Nanobody design against Enterococcus arginase

Target, arginase from Enterococcus: MSENYILDFNGDYEDYPNFTHFNCSQVLGSRLICSDEAQEKLNQLIAHHGISGVHFLDSGDYHYITKLMCDQIHEPFDLVLFDHHTDMKDAVFGEMLTCGDWVRNCIEENSRLHQVIVAGPSQKAFQQVDFHSQKLKAITEEDFMSHKAMAKLAYYQSDLPMYLSVDKDILTKKDAVTNWNQGQLDLSTLQQSLRQVLSHQRLIGADICGMPEECPSLAEQLKAEQINHQSDEKIVQTIQPYLKVS

Starting nanobody, numbered sequentially rather than by an antibody scheme: EVQLVESGGGVVQPGGSLRLSCAASGFTLSSYDMYWYRQAAGIERELIAYINDAGTKAYVDSVKGRFTISRDNSENTMYLQMNSLRAEDTGLYYCAREGNRQDDDYSPFDRPGHWGQGTLVTVSS

In silico complex, binder last:
Amino acid sequence: MSENYILDFNGDYEDYPNFTHFNCSQVLGSRLICSDEAQEKLNQLIAHHGISGVHFLDSGDYHYITKLMCDQIHEPFDLVLFDHHTDMKDAVFGEMLTCGDWVRNCIEENSRLHQVIVAGPSQKAFQQVDFHSQKLKAITEEDFMSHKAMAKLAYYQSDLPMYLSVDKDILTKKDAVTNWNQGQLDLSTLQQSLRQVLSHQRLIGADICGMPEECPSLAEQLKAEQINHQSDEKIVQTIQPYLKVS
Amino acid sequence: EVQLVESGGGVVQPGGSLRLSCAASGFTLSSYDMYWYRQAAGIERELIAYINDAGTKAYVDSVKGRFTISRDNSENTMYLQMNSLRAEDTGLYYCAREGNRQDDDYSPFDRPGHWGQGTLVTVSS
């Protein structure tokens, strides 16, 4: 049963019809780092509402929630991640999950994960990853710019179901306004890539993150909201047909 | 202008205690993620403690249970209470503030944006 919902930590979402809106501003210890208390509350919410559907996760500070979503998958699966960052740093605080290490955590800790396709980081960013895993399949920003990315996506995709995660910081500032440094993809290239993966592998669920920091003026805030709402709407429109067969 | 000034370092015997202070100016300390790092001679700086804007705290294993990070919003000051000090705790202690996520050089927990000058802690018999 698909359920579209928003985990709204910072008040970033207005006028998102057809999404169940959860106010997460009181989930303490959740920004950048997932405290034990935050993890318990988020796990309860995810277990109750499920991972089927499209889920907004607020800014990239909360992208580690995709790992919590993947923990709910009870079958072998692929993770397909579109992101400007690898999120594969070493754990710093023992067992606490962070926005910078959650992909590595998935690779190392989720026994059902067959592979993760990470698309969008630069060649240089992937060269800084200091571990090796056969589960990691890289598609660089340079692969997109040289028109090699679609062939690499098709080569890596498998017959397994997939969980899909989109961090809008993969996009240029024309197509998204986020609180992290952004990549060079335009929205049409992202949509083409999404259709490629969605047409080939069964979709378990999807999430979307990428929202701005507090804006210094109302005018900047309204512009950021307009840009993000347009890109969020187009991303959802691209994903939504693949959630149900009717 | 963002400025961070550490104080409270000194010489202490093993098993002793010290309290470090980090006075902040040019920003409201409680609105930012804040860090303590230390640097022993010949070693890279290492993160030891973290406090976020919501007050959530985290520590690396080597100091967990012995060190406590805190802040006083009315003084715009962050603290590190260090108990049960050991010789390996000797080093230069820095406070740091998170940087701008739009900067290519910024990485939370690895490369914060702003540093103090440091205060020296020597643990010796």
């Amino acid at each position: 049963m698909s359920e579209n919902y928003i985990l709204d930590f910072n008040g970033d979402y207005e006028d998102y019809p057809n999404f169940t809106h959860f106010n997460c501003s009181q989930v303490l210890g959740s920004r950048l780092i997932c405290s034990d208390e935050a993890q318990e509350k988020l796990n309860q919410l995810i277990a109750h509402h499920g991972i089927s559907g499209v889920h907004f996760l607020d800014s990239g500070d909360y992208h580690y929630i995709t790992k919590l979503m993947c923990d709910q998958i009870h079958e072998p699966f692929d993770l397909v991640l579109f992101d400007h960052h690898t999120d594969m740093k070493d754990a710093v605080f023992g067992e606490m999950l962070t926005c910078g290490d959650w992909v590595r955590n998935c690779i190392e800790e989720n026994s059902r994960l067959h592979q993760v396709i990470v698309a969008g980081p630069s060649q240089k960013a992937f060269q800084q990853v200091d571990f090796h895993s056969q589960k990691l399949k890289a598609i660089t920003e340079e692969d997109f710019m040289s028109h090699k990315a679609m062939a690499k996506l098709a080569y890596y995709q498998s017959d397994l179901p997939m969980y899909l995660s989109v961090d809008k910081d993969i996009l240029t500032k024309k197509d998204a306004v986020t609180n992290w440094n952004q990549g060079q993809l335009d929205l049409s290239t992202l949509q083409q890539s999404l259709r490629q993966v969605l047409s080939h592998q069964r979709l378990i669920g999807a999430d979307i993150c990428g929202m701005p920091e507090e804006c210094p003026s109302l005018a900047e805030q309204l512009k950021a909201e307009q840009i993000n709402h347009q890109s969020d709407e187009k991303i959802v429109q691209t994903i939504q047909p693949y959630l149900k067969v009717s | 202008e963002v400025q961070l000034v550490e104080s409270g370092g000194g010489v202490v015997q093993p098993g002793g205690s010290l309290r470090l202070s980090c006075a902040a100016s040019g920003f409201t300390l409680s609105s930012y993620d804040m860090y303590w790092y230390r640097q022993a001679a010949g070693i890279e700086r290492e993160l030891i403690a973290y406090i976020n804007d919501a007050g959530t705290k985290a520590y690396v294993d080597s100091v967990k249970g012995r060190f406590t990070i805190s802040r006083d919003n009315s003084e715009n000051t962050m603290y590190l209470q260090m108990n049960s000090l050991r010789a390996e705790d000797t080093g230069l202690y820095y406070c740091a503030r998170e940087g701008n996520r739009q900067d290519d050089d910024y990485s939370p927990f690895d490369r914060p944006g702003h540093w103090g000058q440091g205060t020296l802690v020597t643990v010796s018999s």

All structures and binding outcomes here are computed, not measured.

1. Next to the starting design, the N52→D/A54→V variant is predicted to bind better. In CDR2, N52 only grazes target R31 and A54 has no steady contact, while D52 and V54 both brush target G29. In CDR3, Q102 gains a hydrogen bond to the backbone of target N179, and F109 gains packing against target L32, so the benefit may be indirect. Both replacements carry forward.

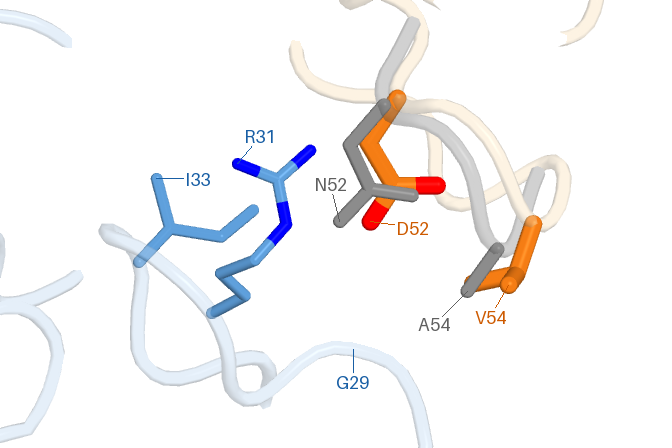
N52→D/A54→V near target G29, R31 and I33, with old side chains gray, new ones orange and target residues blue. These views use one predicted model apiece and draw its polar contacts as dashes; the text counts only contacts that most of the models share.

2. The way I see it, Y50→M/A58→Y/R101→I is a large loss for predicted binding. Beforehand, Y50 and A58 in CDR2 rest against target F93, with Y50 also covering target I33, and R101 in CDR3 forms salt bridges with target D61 and E213. The variant has no reliable pose, so its contacts are unknown. Disturbing the fit around F93 is one possible cause. None of the replacements is kept.

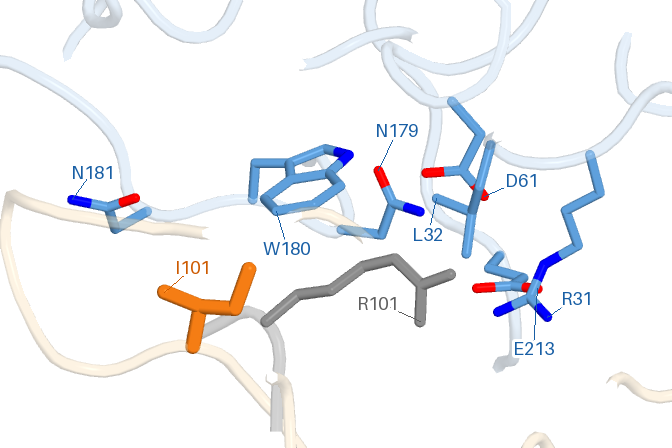
R101→I among target R31, L32, D61, N179, W180, N181 and E213.

3. Variant D33→S/R101→P brings a predicted affinity gain. In CDR1, S33 holds target R31 by a hydrogen bond in place of a salt bridge. P101 gives up the arginine's salt bridges but keeps its packing against target N179 and W180 and its backbone hydrogen bond with target N181. Binder S107 loses a hydrogen bond to target K89, and binder F109 loses packing with target L32. Removing a positive charge beside R31 and stiffening CDR3 may outweigh these losses, though neither replacement is tested alone. Both carry forward.

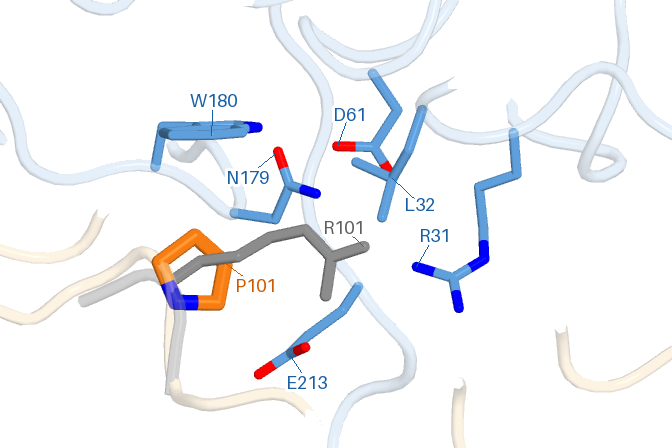
R101→P with target R31, L32, D61, N179, W180 and E213.

4. Next to the best design so far, the L29→F/D104→P/R111→N variant is expected to bind better. Binder positions 29 in CDR1 and 111 in CDR3 make no steady target contact before or after, and position 104 in CDR3 only skims target N181. Binder D53 even loses its salt bridge with target R31. The contacts do not explain the gain, which might come from the loops' own conformation. All three replacements carry forward.

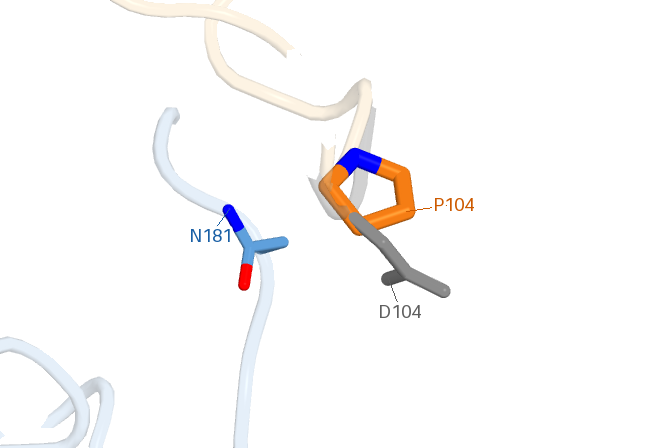
D104→P beside target N181.

5. I read Y50→L/D103→N/Y106→L as a large loss for modelled binding. It removes two aromatic rings: Y50 lies against target I33 and F93, and Y106 in CDR3 against target W180. D103 hardly reaches target N181. The variant cannot be placed with confidence, so the lost ring packing is only a likely explanation. The design from variant 4 stays.

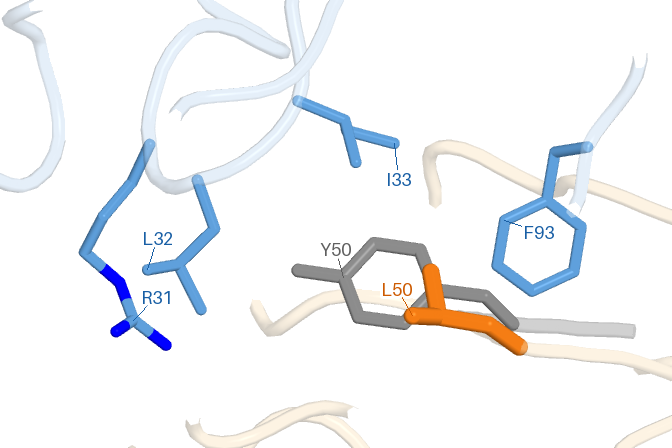
Y50→L with target R31, L32, I33 and F93.

6. Variant P101→N/Y106→K gives a steep drop in predicted affinity. Both original CDR3 residues sit against target W180, and P101 also contacts target N179 and N181. No dependable pose emerges afterward. A more flexible asparagine and a charged lysine plausibly suit the tryptophan's broad ring less well than proline and tyrosine do. Neither is kept.

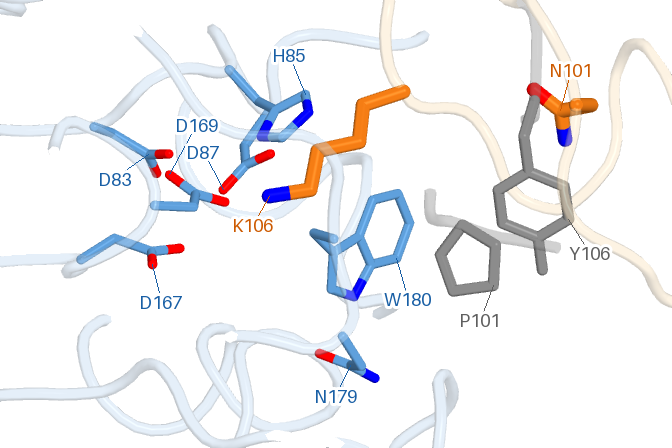
P101→N/Y106→K laid onto the earlier design's pose, with target residues including H85, D87, D167, N179 and W180.

7. Compared with the best design so far, the Q102→L/F109→M variant is predicted to bind far worse. In that design's CDR3, Q102 hydrogen-bonds to the backbone of target T178 and N179, while F109 nestles among target L32, I33, V92, F93 and T98. Leucine has no side-chain amide for such bonds, and methionine may fill the largely hydrophobic patch less well than a ring. Without a trustworthy pose, either or both could be responsible. Both are dropped.

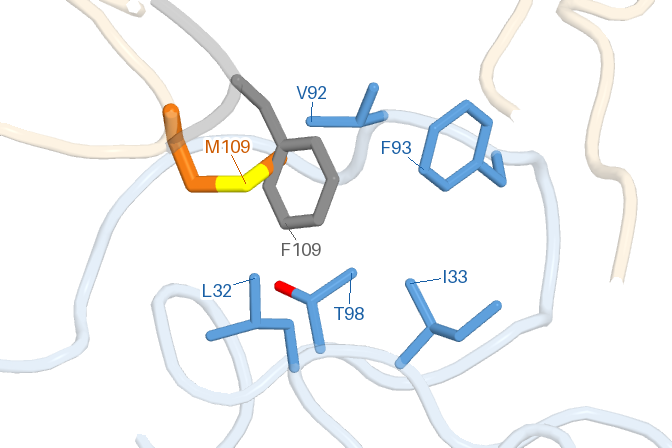
F109→M laid onto the earlier design's pose, among target L32, I33, V92, F93 and T98.

8. To my eye, T56→S/E98→Y is a major loss for computed binding. T56 in CDR2 packs against target G29 and hydrogen-bonds to its backbone, and E98 in CDR3 forms a salt bridge with target R31. The variant's placement is uncertain. Serine retains a hydroxyl, whereas tyrosine removes the charge and adds bulk, so I suspect E98→Y more, although it is not isolated. Neither is adopted.

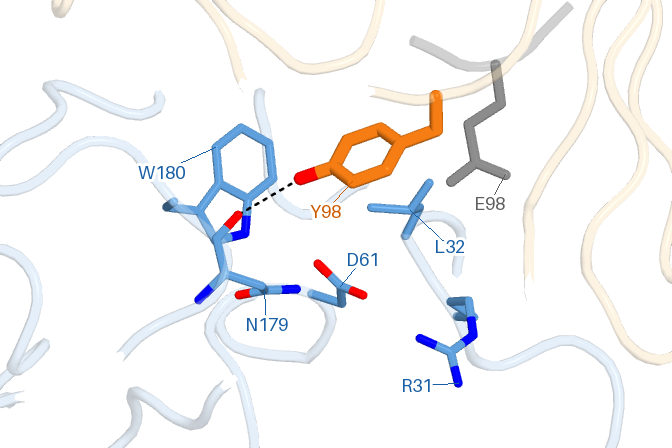
E98→Y with target R31, L32, D61, N179 and W180.

9. Variant T56→V/Y59→F/D110→K leads to a predicted affinity loss. Valine resembles threonine in shape and packs against target L28 and G29, but lacks the hydroxyl and loses the hydrogen bond to G29. In CDR3, D110 pairs with target K89, whereas the like-charged K110 finds no steady partner. Position 59 in CDR2 grazes target F93 either way. The two lost polar contacts are the likely cost, and the variant is set aside.

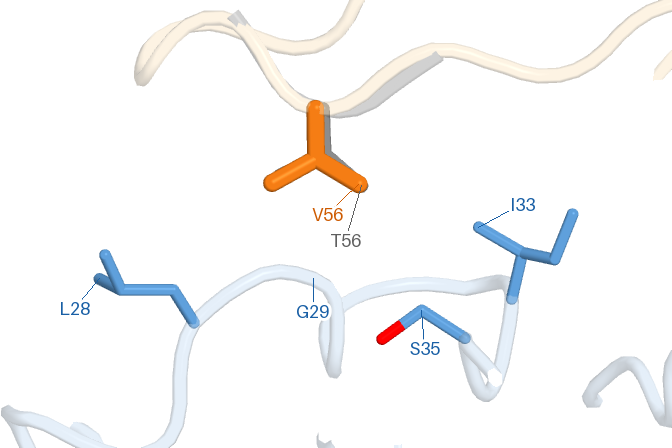
T56→V near target L28, G29, I33 and S35.

10. Next to the best design so far, the A58→I/Q102→S variant is modelled as binding far worse. I58 extends alanine's contact with target F93 to target I33 and M96. The shorter S102 has only a backbone-to-backbone hydrogen bond with target N179, losing glutamine's packing there and its bond to target T178. Binder D110 also loses its salt bridge with target K89. The added packing apparently fails to offset these losses, or itself shifts the fit. Neither replacement is kept.

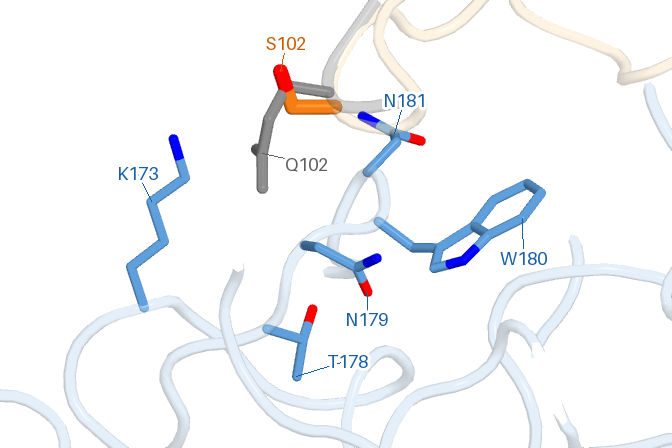
Q102→S with target K173, T178, N179, W180 and N181.

11. As I see it, S33→T/Y50→F/A58→L is a loss for predicted binding. T33 still hydrogen-bonds to target R31, F50 still covers target I33 and F93, and L58 reaches target I33 and M96 as well as F93. Binder V54 gains packing with target L28, while binder F109 loses it with target V92. These contacts offer no clear explanation, though bulk at position 58 may nudge F109 out of place. The variant is not carried forward.

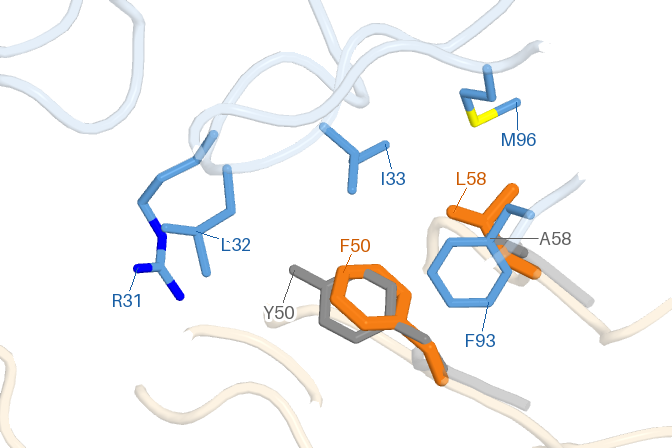
Y50→F/A58→L with target R31, L32, I33, F93 and M96.

12. Variant T56→W/D103→Q lowers predicted affinity. Tryptophan spreads across target G29, I33, S35 and M96 but forfeits threonine's hydrogen bond to the G29 backbone. Binder position 103 remains in only marginal contact with target N181. As with valine, wider packing at position 56 seems a poor trade for that bond. The best design so far is unchanged.

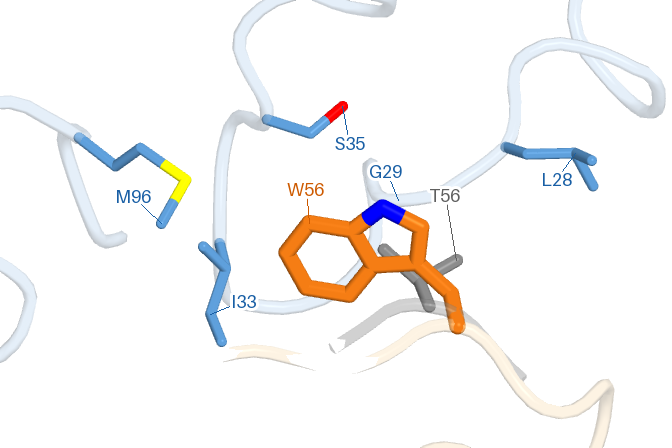
T56→W among target L28, G29, I33, S35 and M96.

13. Against the best design so far, the V54→K/T56→H variant is predicted to bind worse. Binder position 54 only brushes target L28 with either side chain. H56 packs against target G29 and S35 without the hydrogen bond to G29, and binder F109 loses packing with target I33. This suggests that polarity at position 56 is not enough without the geometry to reach the backbone. Both replacements are dropped.

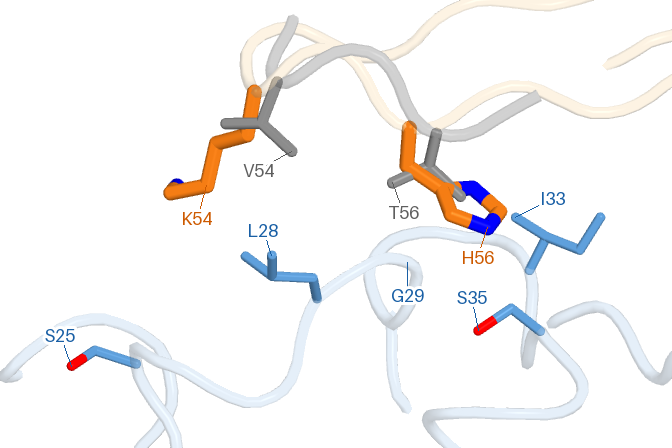
V54→K/T56→H near target S25, L28, G29, I33 and S35.

14. I take Y59→S/S107→D/F109→N to be a large loss for expected binding. S59 loses a faint contact with target F93, and D107 in CDR3 packs against target K89, which serine only grazed. N109 hydrogen-bonds to target T98, D101 and the D90 backbone, but abandons phenylalanine's contacts with target L32, I33 and F93. Binder T56 also loses its bond to target G29, and binder P108 its packing with target W180. New polar bonds appear not to replace the hydrophobic anchor, and the variant is discarded.

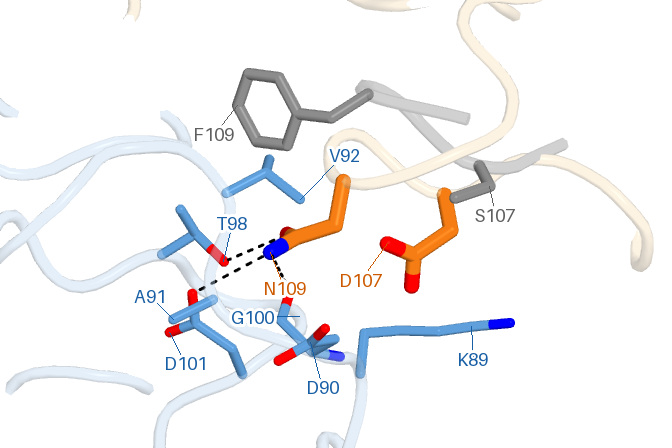
S107→D/F109→N with target K89, D90, V92, T98 and D101.

The best design overall is variant 4, which carries L29→F/D33→S/N52→D/A54→V/R101→P/D104→P/R111→N. It is predicted to bind far better than the start, with a confidently modelled interface.

Final sequence: EVQLVESGGGVVQPGGSLRLSCAASGFTFSSYSMYWYRQAAGIERELIAYIDDVGTKAYVDSVKGRFTISRDNSENTMYLQMNSLRAEDTGLYYCAREGNPQDPDYSPFDNPGHWGQGTLVTVSS

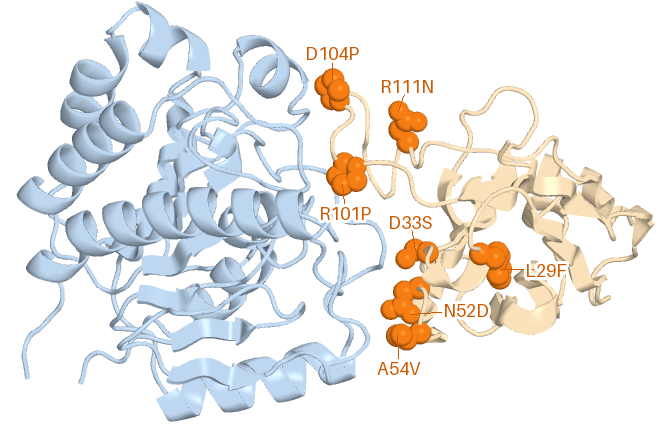
The whole final complex, with the target pale blue, the binder pale orange and side chains that differ from the start as orange spheres.

The predictions favor a binder that covers two hydrophobic areas on the target's loops. Around target F93 and I33, they favor aromatic side chains at binder Y50 and F109 and a small one at A58, supported by framework L47 and V60. Around target W180, they favor the rings of binder P101, Y106 and P108.

Polar contacts complete the interface. Binder T56 offers a short hydroxyl-bearing side chain to the backbone of target G29, and binder Q102 a long amide to the backbone of target T178 and N179. Acidic binder E98 and D110 pair with target R31 and K89 respectively, and binder S33 adds a hydrogen bond to R31.

The predictions argue against enlarging binder position 58, removing the aromatic rings or either acid, trading the hydrogen bonds at 56 and 102 for packing, and possibly placing a positive charge beside target R31. More contacts alone do not mean better predicted binding: the gains come with replacements at or beyond the interface's edge, or ones that keep a hold on target R31 and W180. Every variant combines replacements, so each preference at a single position remains an inference.